The target is the archaeal addiction module toxin RelE, or one domain of it.

Target sequence: MYTDIYSEEITKKLAKLKKKDQKQYEKVLKKIDQILDNPQHRYKELHFIMKGVKRVHIGHFVLVFKINHINKIISFEDYDHHDNIYL

Starting nanobody, numbered sequentially along the chain: QVQLQESGGGSVQAGGSLKLSCAASGRDVSIFRMGWFRQAPGQDREFVATITSGGRTDYADSVKGRFTISRDNAKNTGYLQMNSLKPEDTAVYYCAAAEVPVSWSDLSKLYWGQGTQVTVSS

Predicted structure:
């Protein structure tokens, strides 16, 4: 089972999301758990130049993470609207 | 703001079985990870088992094949079925839970129950 760690950025954004929109917060938690259950899945990269930086869509938002297969760690880096992530 | 209460502990002879329950209150824990740790006298608290919100499980090597973690989200409750018990399994068993973004490996940030004693006689 992979270990999850969280950046300061995503920690702040998820805390705000929990207060603003509990339903969307729960969707993000479910997606995080699915990613941790499927670390070998071929996730799309955020940008092809930024190797190792993965993303998934949750509605109009994007969850950004990295997978370290050597140490079995998934680092969740950011969560934001696709307009703010793909700039 | 999550309270966890373990039950089902007790004394059993080696080879016996027990089923522990962990009732959660205060919040719906269906999106939490739940788990069990144990602590024998004079030892550090050790990992036993964990279950994700999606039902994926993991076990310490010392209990694989003998213990089964499960959950019933409708009852807001986790379970640990312990079979083929050995004297070495004697410990206080603690239920634990965590919500994202709390890492499961950061024990100081988990919600904890008060523990239930399991004693296995030879």
């Amino acid at each position: 089972m992979y270990t999850d760690i969280y950046s300061e950025e995503i920690t702040k954004k998820l805390a705000k999301l929990k207060k603003k929109d509990q339903k969307q917060y729960e969707k993000v938690l479910k997606k995080i758990d699915q990613i941790l259950d499927n670390p070998q899945h071929r996730y799309k990269e955020l940008h092809f130049i930024m190797k190792g930086v993965k993303r998934v869509h949750i509605g109009h938002f994007v969850l950004v993470f990295k997978i370290n297969h050597i140490n079995k760690i998934i680092s969740f880096e950011d969560y934001d609207h696709h307009d703010n992530i793909y700039l | 703001q999550v309270q966890l209460q373990e039950s089902g502990g007790g004394s059993v002879q080696a080879g016996g079985s027990l089923k522990l329950s962990c009732a959660a209150s205060g919040r719906d824990v269906s999106i939490f990870r739940m788990g069990w740790f144990r602590q024998a006298p004079g030892q550090d608290r050790e990992f036993v088992a964990t279950i994700t919100s999606g039902g994926r499980t993991d076990y310490a090597d010392s209990v694989k094949g003998r213990f089964t973690i499960s959950r019933d989200n409708a009852k807001n409750t986790g379970y640990l079925q312990m079979n083929s018990l050995k004297p070495e399994d004697t410990a206080v068993y603690y239920c634990a839970a965590a919500e994202v973004p709390v890492s499961w490996s950061d024990l100081s940030k988990l919600y904890w129950g008060q523990g239930t004693q399991v004693t296995v006689s030879s």

All structures and changes in binding described here are computational predictions rather than laboratory observations.

The first step is I31L, in CDR1 of the nanobody. The starting design cannot be placed reliably on the target, so I31 has no assignable contacts. The change is predicted to strengthen binding greatly, and this variant becomes the best design so far. L31 lies against Q22, Y25, E26 and L29 on a target helix. Leucine branches farther from the backbone than isoleucine, which probably lets it fit better among these side chains.

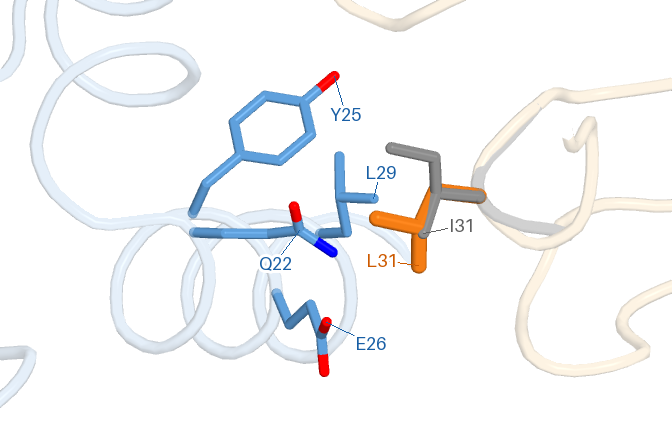
I31L beside target Q22, Y25, E26 and L29, with the old side chain in gray, the new one in orange and the target's residues in blue. Only one of the repeated predictions is pictured each time, with dashes for its possible hydrogen bonds; a bond that most other predictions lack is treated as absent in the text.

Next comes V102T in CDR3, where the valine only grazes target Y6. Predicted binding is essentially unchanged, and valine stays. Threonine makes the same faint contact, so exchanging a methyl for a hydroxyl seems to matter little here.

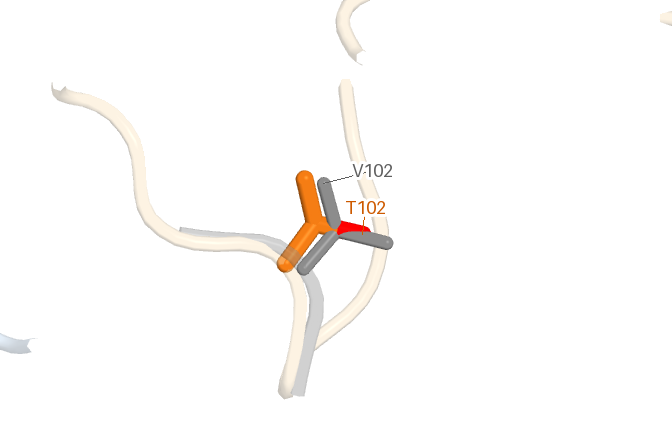
V102T, with no target residue near enough to be drawn.

R33H replaces a CDR1 arginine that forms a salt bridge with target D4. The variant underperforms badly in silico and is dropped. It has no reliable placement on the target. Histidine is shorter and mostly uncharged, but this step alone cannot tell whether the cause is the missing bridge or a poor fit of the ring.

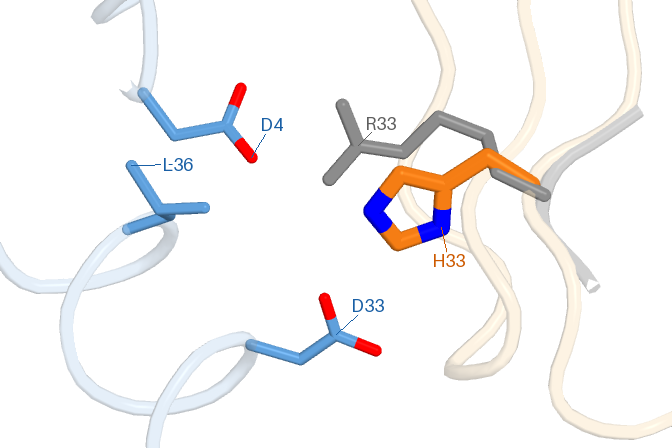
R33H with target D4, D33 and L36.

Also in CDR1, R27T removes an arginine lying near the like charge of target K18. The score puts the two designs about level, so R27 remains. Threonine makes no lasting contact with the target, suggesting that the repulsion costs little.

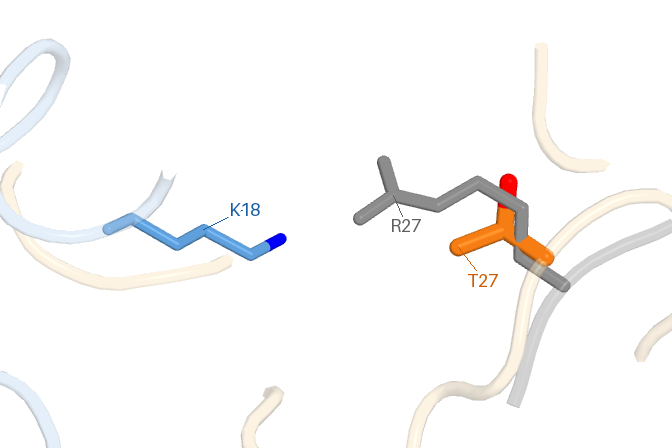
R27T with target K18.

In CDR2, T52S shortens a threonine that both hydrogen-bonds to and rests against target D33. The result is superior by the score, and S52 joins L31 in the best design so far. Serine keeps the hydrogen bond without the packing, while binder S103 gains contact with target I5. Removing the methyl may let the nanobody settle more closely while preserving the useful hydroxyl.

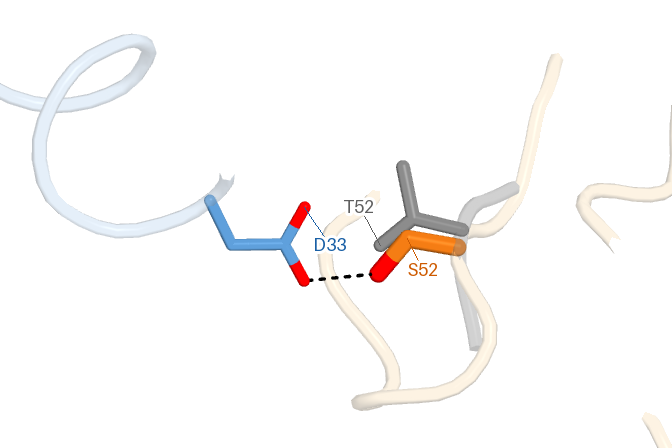
T52S with target D33.

L31I restores the original residue in place of the leucine that touches target Q22, Y25, E26 and L29. It is predicted to weaken binding sharply, and leucine is retained. Isoleucine reaches only L29. Binder S52 and R56 both lose target D33, which bonds to binder S53 instead. Because the two side chains are isomers, shape is the likely explanation.

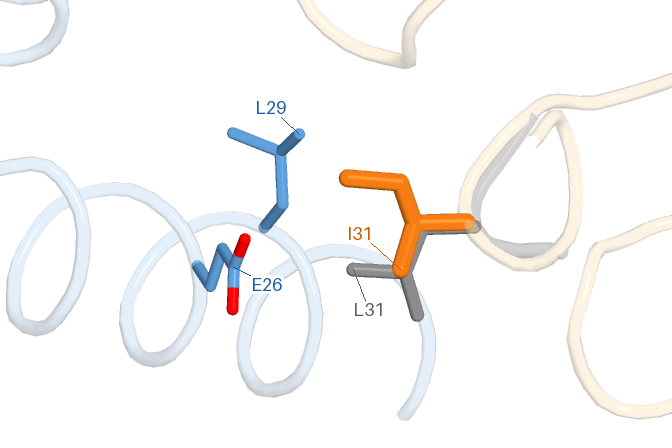
L31I with target E26 and L29.

The following step, R56K, alters a CDR2 arginine that lies across target D33, L36 and D37. The variant is far inferior by the score and is set aside. Lysine touches only D37, hydrogen-bonding to its backbone. Binder L31 slips off target Q22 and Y25 toward K30, and binder S52 loses its bond to D33. Positive charge alone appears insufficient, perhaps because arginine's broad, flat tip is needed to cover this patch.

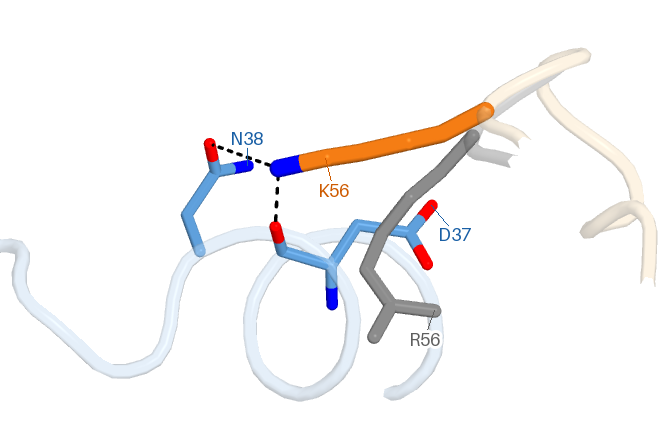
R56K with target D37 and N38.

S52N exchanges the CDR2 serine bonded to target D33 for a larger polar residue. It underperforms by a wide margin in silico, so serine stays. Asparagine rests on D33 but hydrogen-bonds to target D37, and binder L31 again leaves Q22 and Y25. Together with the threonine result, this suggests that the site suits a very small hydrogen-bond donor.

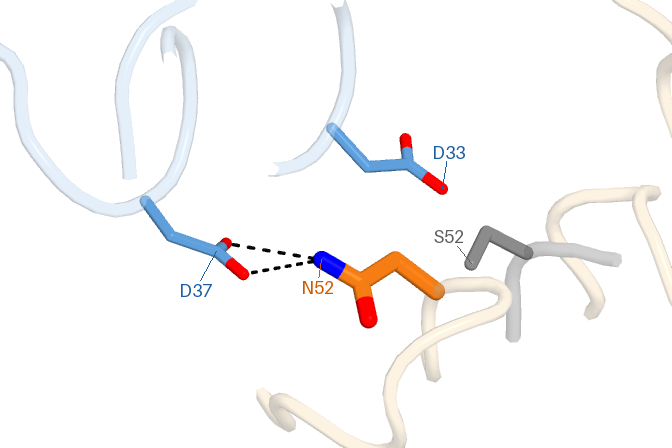
S52N with target D33 and D37.

R56A trims the arginine spanning target D33, L36 and D37 to a methyl group. A large loss of binding is predicted, and the change is discarded. Alanine contacts only D37, while binder L31 and S52 lose the same partners as with lysine. The shared pattern implies that R56 helps hold both CDR1 and CDR2 in position.

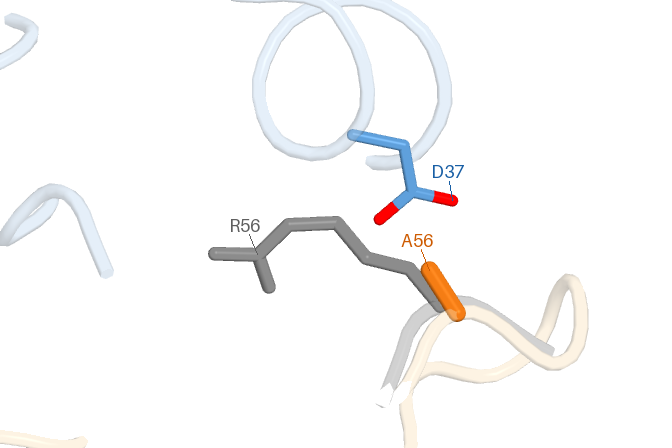
R56A with target D37.

Back in CDR3, V102L enlarges the valine that brushes target Y6. The variant is inferior by the score and is not kept. Leucine only skims target Y6 and T11. Binder P101 gains a backbone hydrogen bond to T11, but V100 loses its bond to target Y25, and S103 its bond to the backbone of target D4. The extra length probably displaces the loop, which the valine-sized threonine did not.

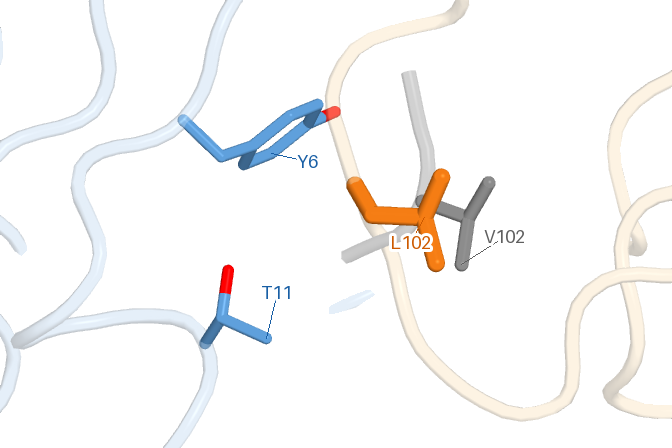
V102L with target Y6 and T11.

R33F puts an aromatic ring in place of the arginine paired with target D4. It performs about equally in silico, and arginine remains. Phenylalanine lies against target L29, and the nanobody shifts. Binder L31 leaves target Y25 and L29 for K18, S52 loses its bond to target D33, and CDR3 gains contacts with target K18 and A15. These gains may offset the losses.

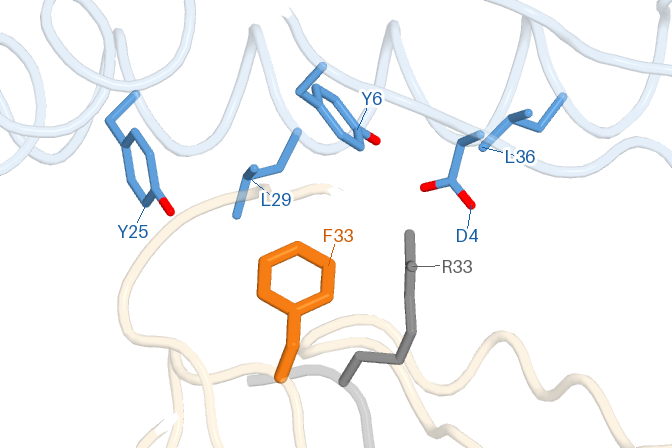
R33F with target D4, Y6, Y25, L29 and L36.

S103G removes a CDR3 side chain at a position that touches target I5 and hydrogen-bonds to the backbone of target D4. This is predicted to weaken binding, so serine is retained. Glycine barely reaches D4, and a new contact between binder F47 and target M1 does not compensate. Serine probably secures the loop to the target's strand, whereas glycine leaves it looser.

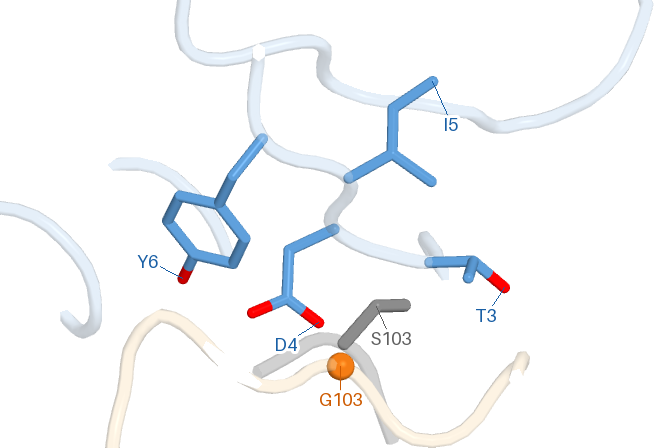
S103G with target T3, D4, I5 and Y6.

With L31Y, a tyrosine replaces the leucine seated on target Q22, Y25, E26 and L29. The score finds the variant much inferior, and it is rejected. Tyrosine hydrogen-bonds to Q22 and lies along target E26, L29 and K30, missing Y25. In CDR2, S52 switches from target D33 to D37, and R56 loses D33 and L36. The ring seems too large to sit where leucine does.

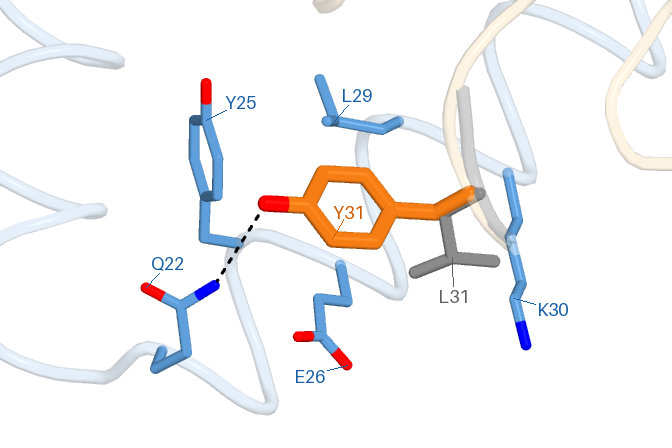
L31Y with target Q22, Y25, E26, L29 and K30.

R33N substitutes a short, neutral amide for the arginine that bridges to target D4. Binding is predicted to stay much the same, and the best design so far stands. Asparagine has no persistent target contact. The salt bridge therefore looks dispensable in this design, and its loss is unlikely to explain the histidine result by itself.

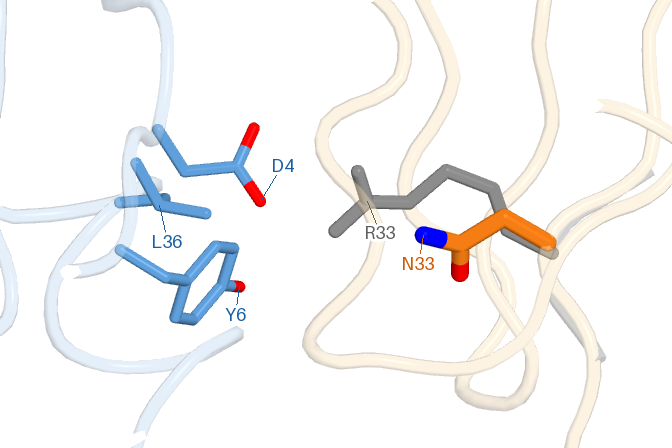
R33N with target D4, Y6 and L36.

V100Y changes a CDR3 valine that touches target Y6 and L29 and bonds through its backbone to target Y25. The variant underperforms in silico and is not carried forward. Tyrosine keeps the Y25 and L29 contacts, gives up Y6 and hydrogen-bonds to target D33, while binder R56 loses its contact with that aspartate. The long ring may intrude on a site that CDR2 already serves well.

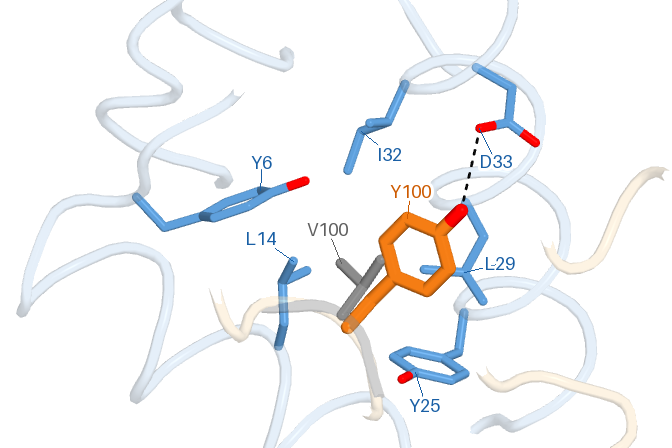
V100Y with target Y6, L14, Y25, L29, I32 and D33.

L107W replaces a CDR3 leucine that has no regular contact with the target. The variant far outperforms the best design so far in silico and takes its place, carrying L31, S52 and W107. Tryptophan makes no steady target contact either, but the loop rearranges. Binder E99 gains backbone hydrogen bonds to target K18 and Y25, and V100 moves from target Y6, Y25 and L29 to A15. The effect appears indirect: the large ring may support a better CDR3 conformation, though the contacts do not show how.

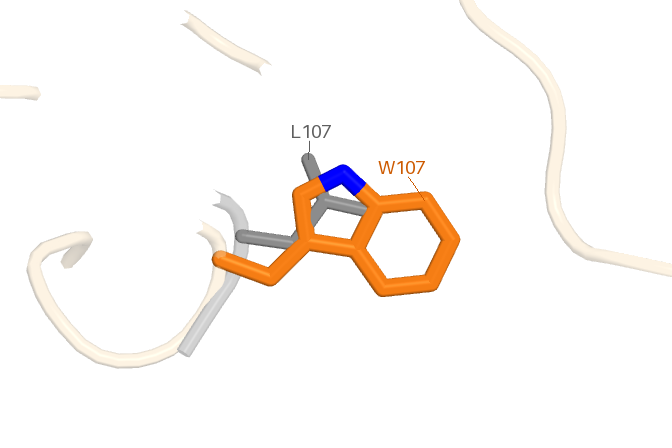
L107W, with no target residue near enough to be drawn.

In CDR2, S53K lengthens a serine that lightly touches target L29. Binding is predicted to weaken greatly, and serine stays. No dependable arrangement of the complex emerges, so the contacts offer no explanation. A long, charged side chain may be hard to accommodate beside the hydrophobic L29.

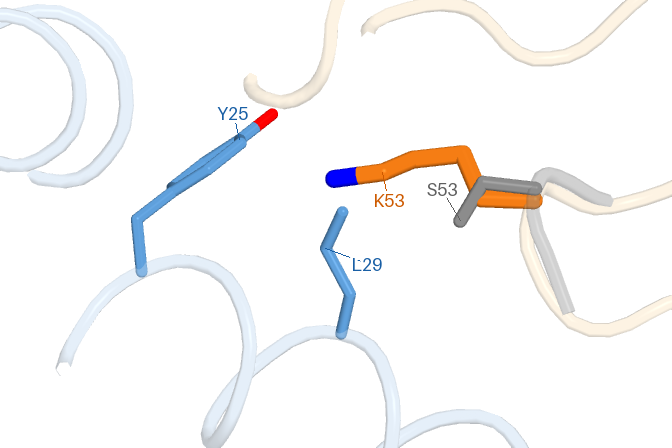
S53K with target Y25 and L29.

F32I alters a CDR1 phenylalanine that is only just in contact with target K18. The variant is far inferior by the score and is dropped. Isoleucine meets target L29, while the neighbouring binder L31 loses Q22 and Y25, and binder R27 moves away from K18. The phenylalanine probably matters by shaping CDR1 so that L31 reaches its site.

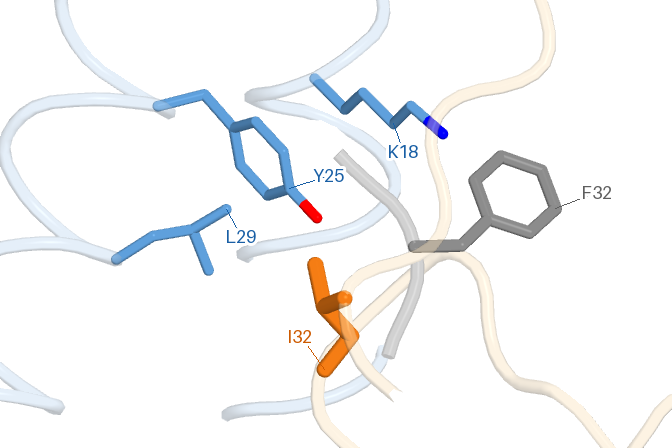
F32I with target K18, Y25 and L29.

R33F is now made in the design carrying W107, again replacing the arginine paired with target D4. It underperforms severely in silico, and arginine is kept. Phenylalanine once more lies on target L29. Binder V100 gains target Y25, but L31 loses it, and both S52 and R56 lose target D33. The earlier tolerance does not carry over, perhaps because W107 already supplies the K18 and A15 contacts in CDR3 that previously offset such losses.

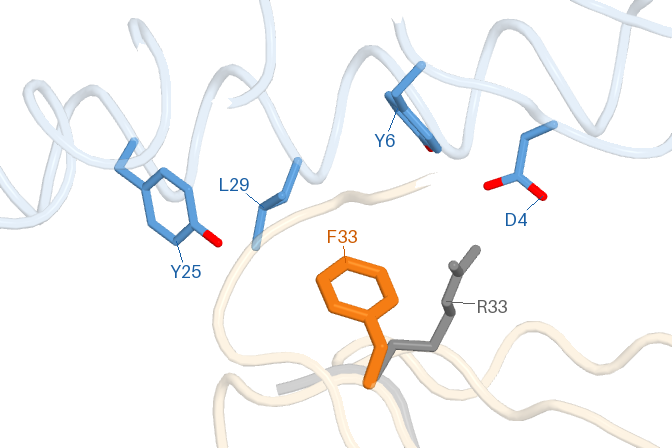
R33F with target D4, Y6, Y25 and L29.

The best design overall is I31L/T52S/L107W, which has a confidently modelled interface and is predicted to bind far more strongly than the starting nanobody.

Final sequence: QVQLQESGGGSVQAGGSLKLSCAASGRDVSLFRMGWFRQAPGQDREFVATISSGGRTDYADSVKGRFTISRDNAKNTGYLQMNSLKPEDTAVYYCAAAEVPVSWSDWSKLYWGQGTQVTVSS

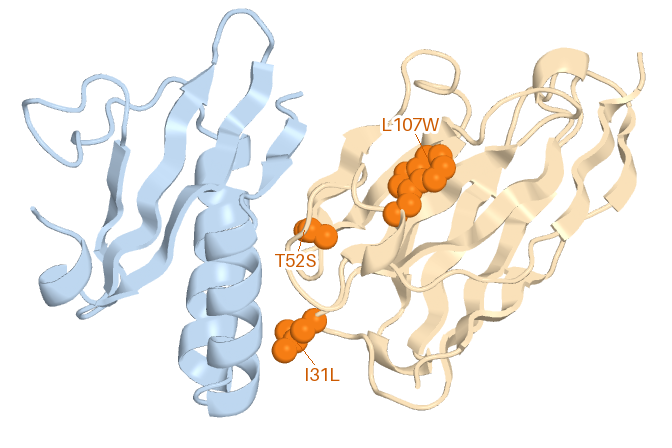
The final complex, with the target in pale blue, the nanobody in pale orange and the side chains that differ from the start as orange spheres.

The predictions favor a binder that holds the target's helix from Q22 to D37 at two places. Leucine at binder position 31 covers target Q22, Y25 and E26, probably supported by F32. Further along, a small hydroxyl at binder position 52 bonds to target D33, while arginine at 56 lies over D33 and L36 and forms a salt bridge with D37.

CDR3 supplies the other main contact surface. Its E99 pairs with target K18 and bonds to Y25, V100 meets A15, and P101 nestles among Y6, L14, Y25 and L29. Binder V102 touches target T11, S103 holds I5 and the backbone of Y6, and K109 pairs with E8. The predictions favor compact side chains at binder positions 100 and 102, serine over glycine at 103, and tryptophan at 107, apparently for its effect on the loop.

They disfavor isoleucine or tyrosine at binder position 31, isoleucine at 32, larger residues at 52, lysine at 53, and lysine or alanine at 56. At position 33, arginine is the safest choice: its bridge to target D4 could be spared before W107 was added, but histidine or phenylalanine can be very costly. Throughout, a new contact tends not to help when it draws binder L31 away from target Y25 or binder S52 and R56 away from target D33.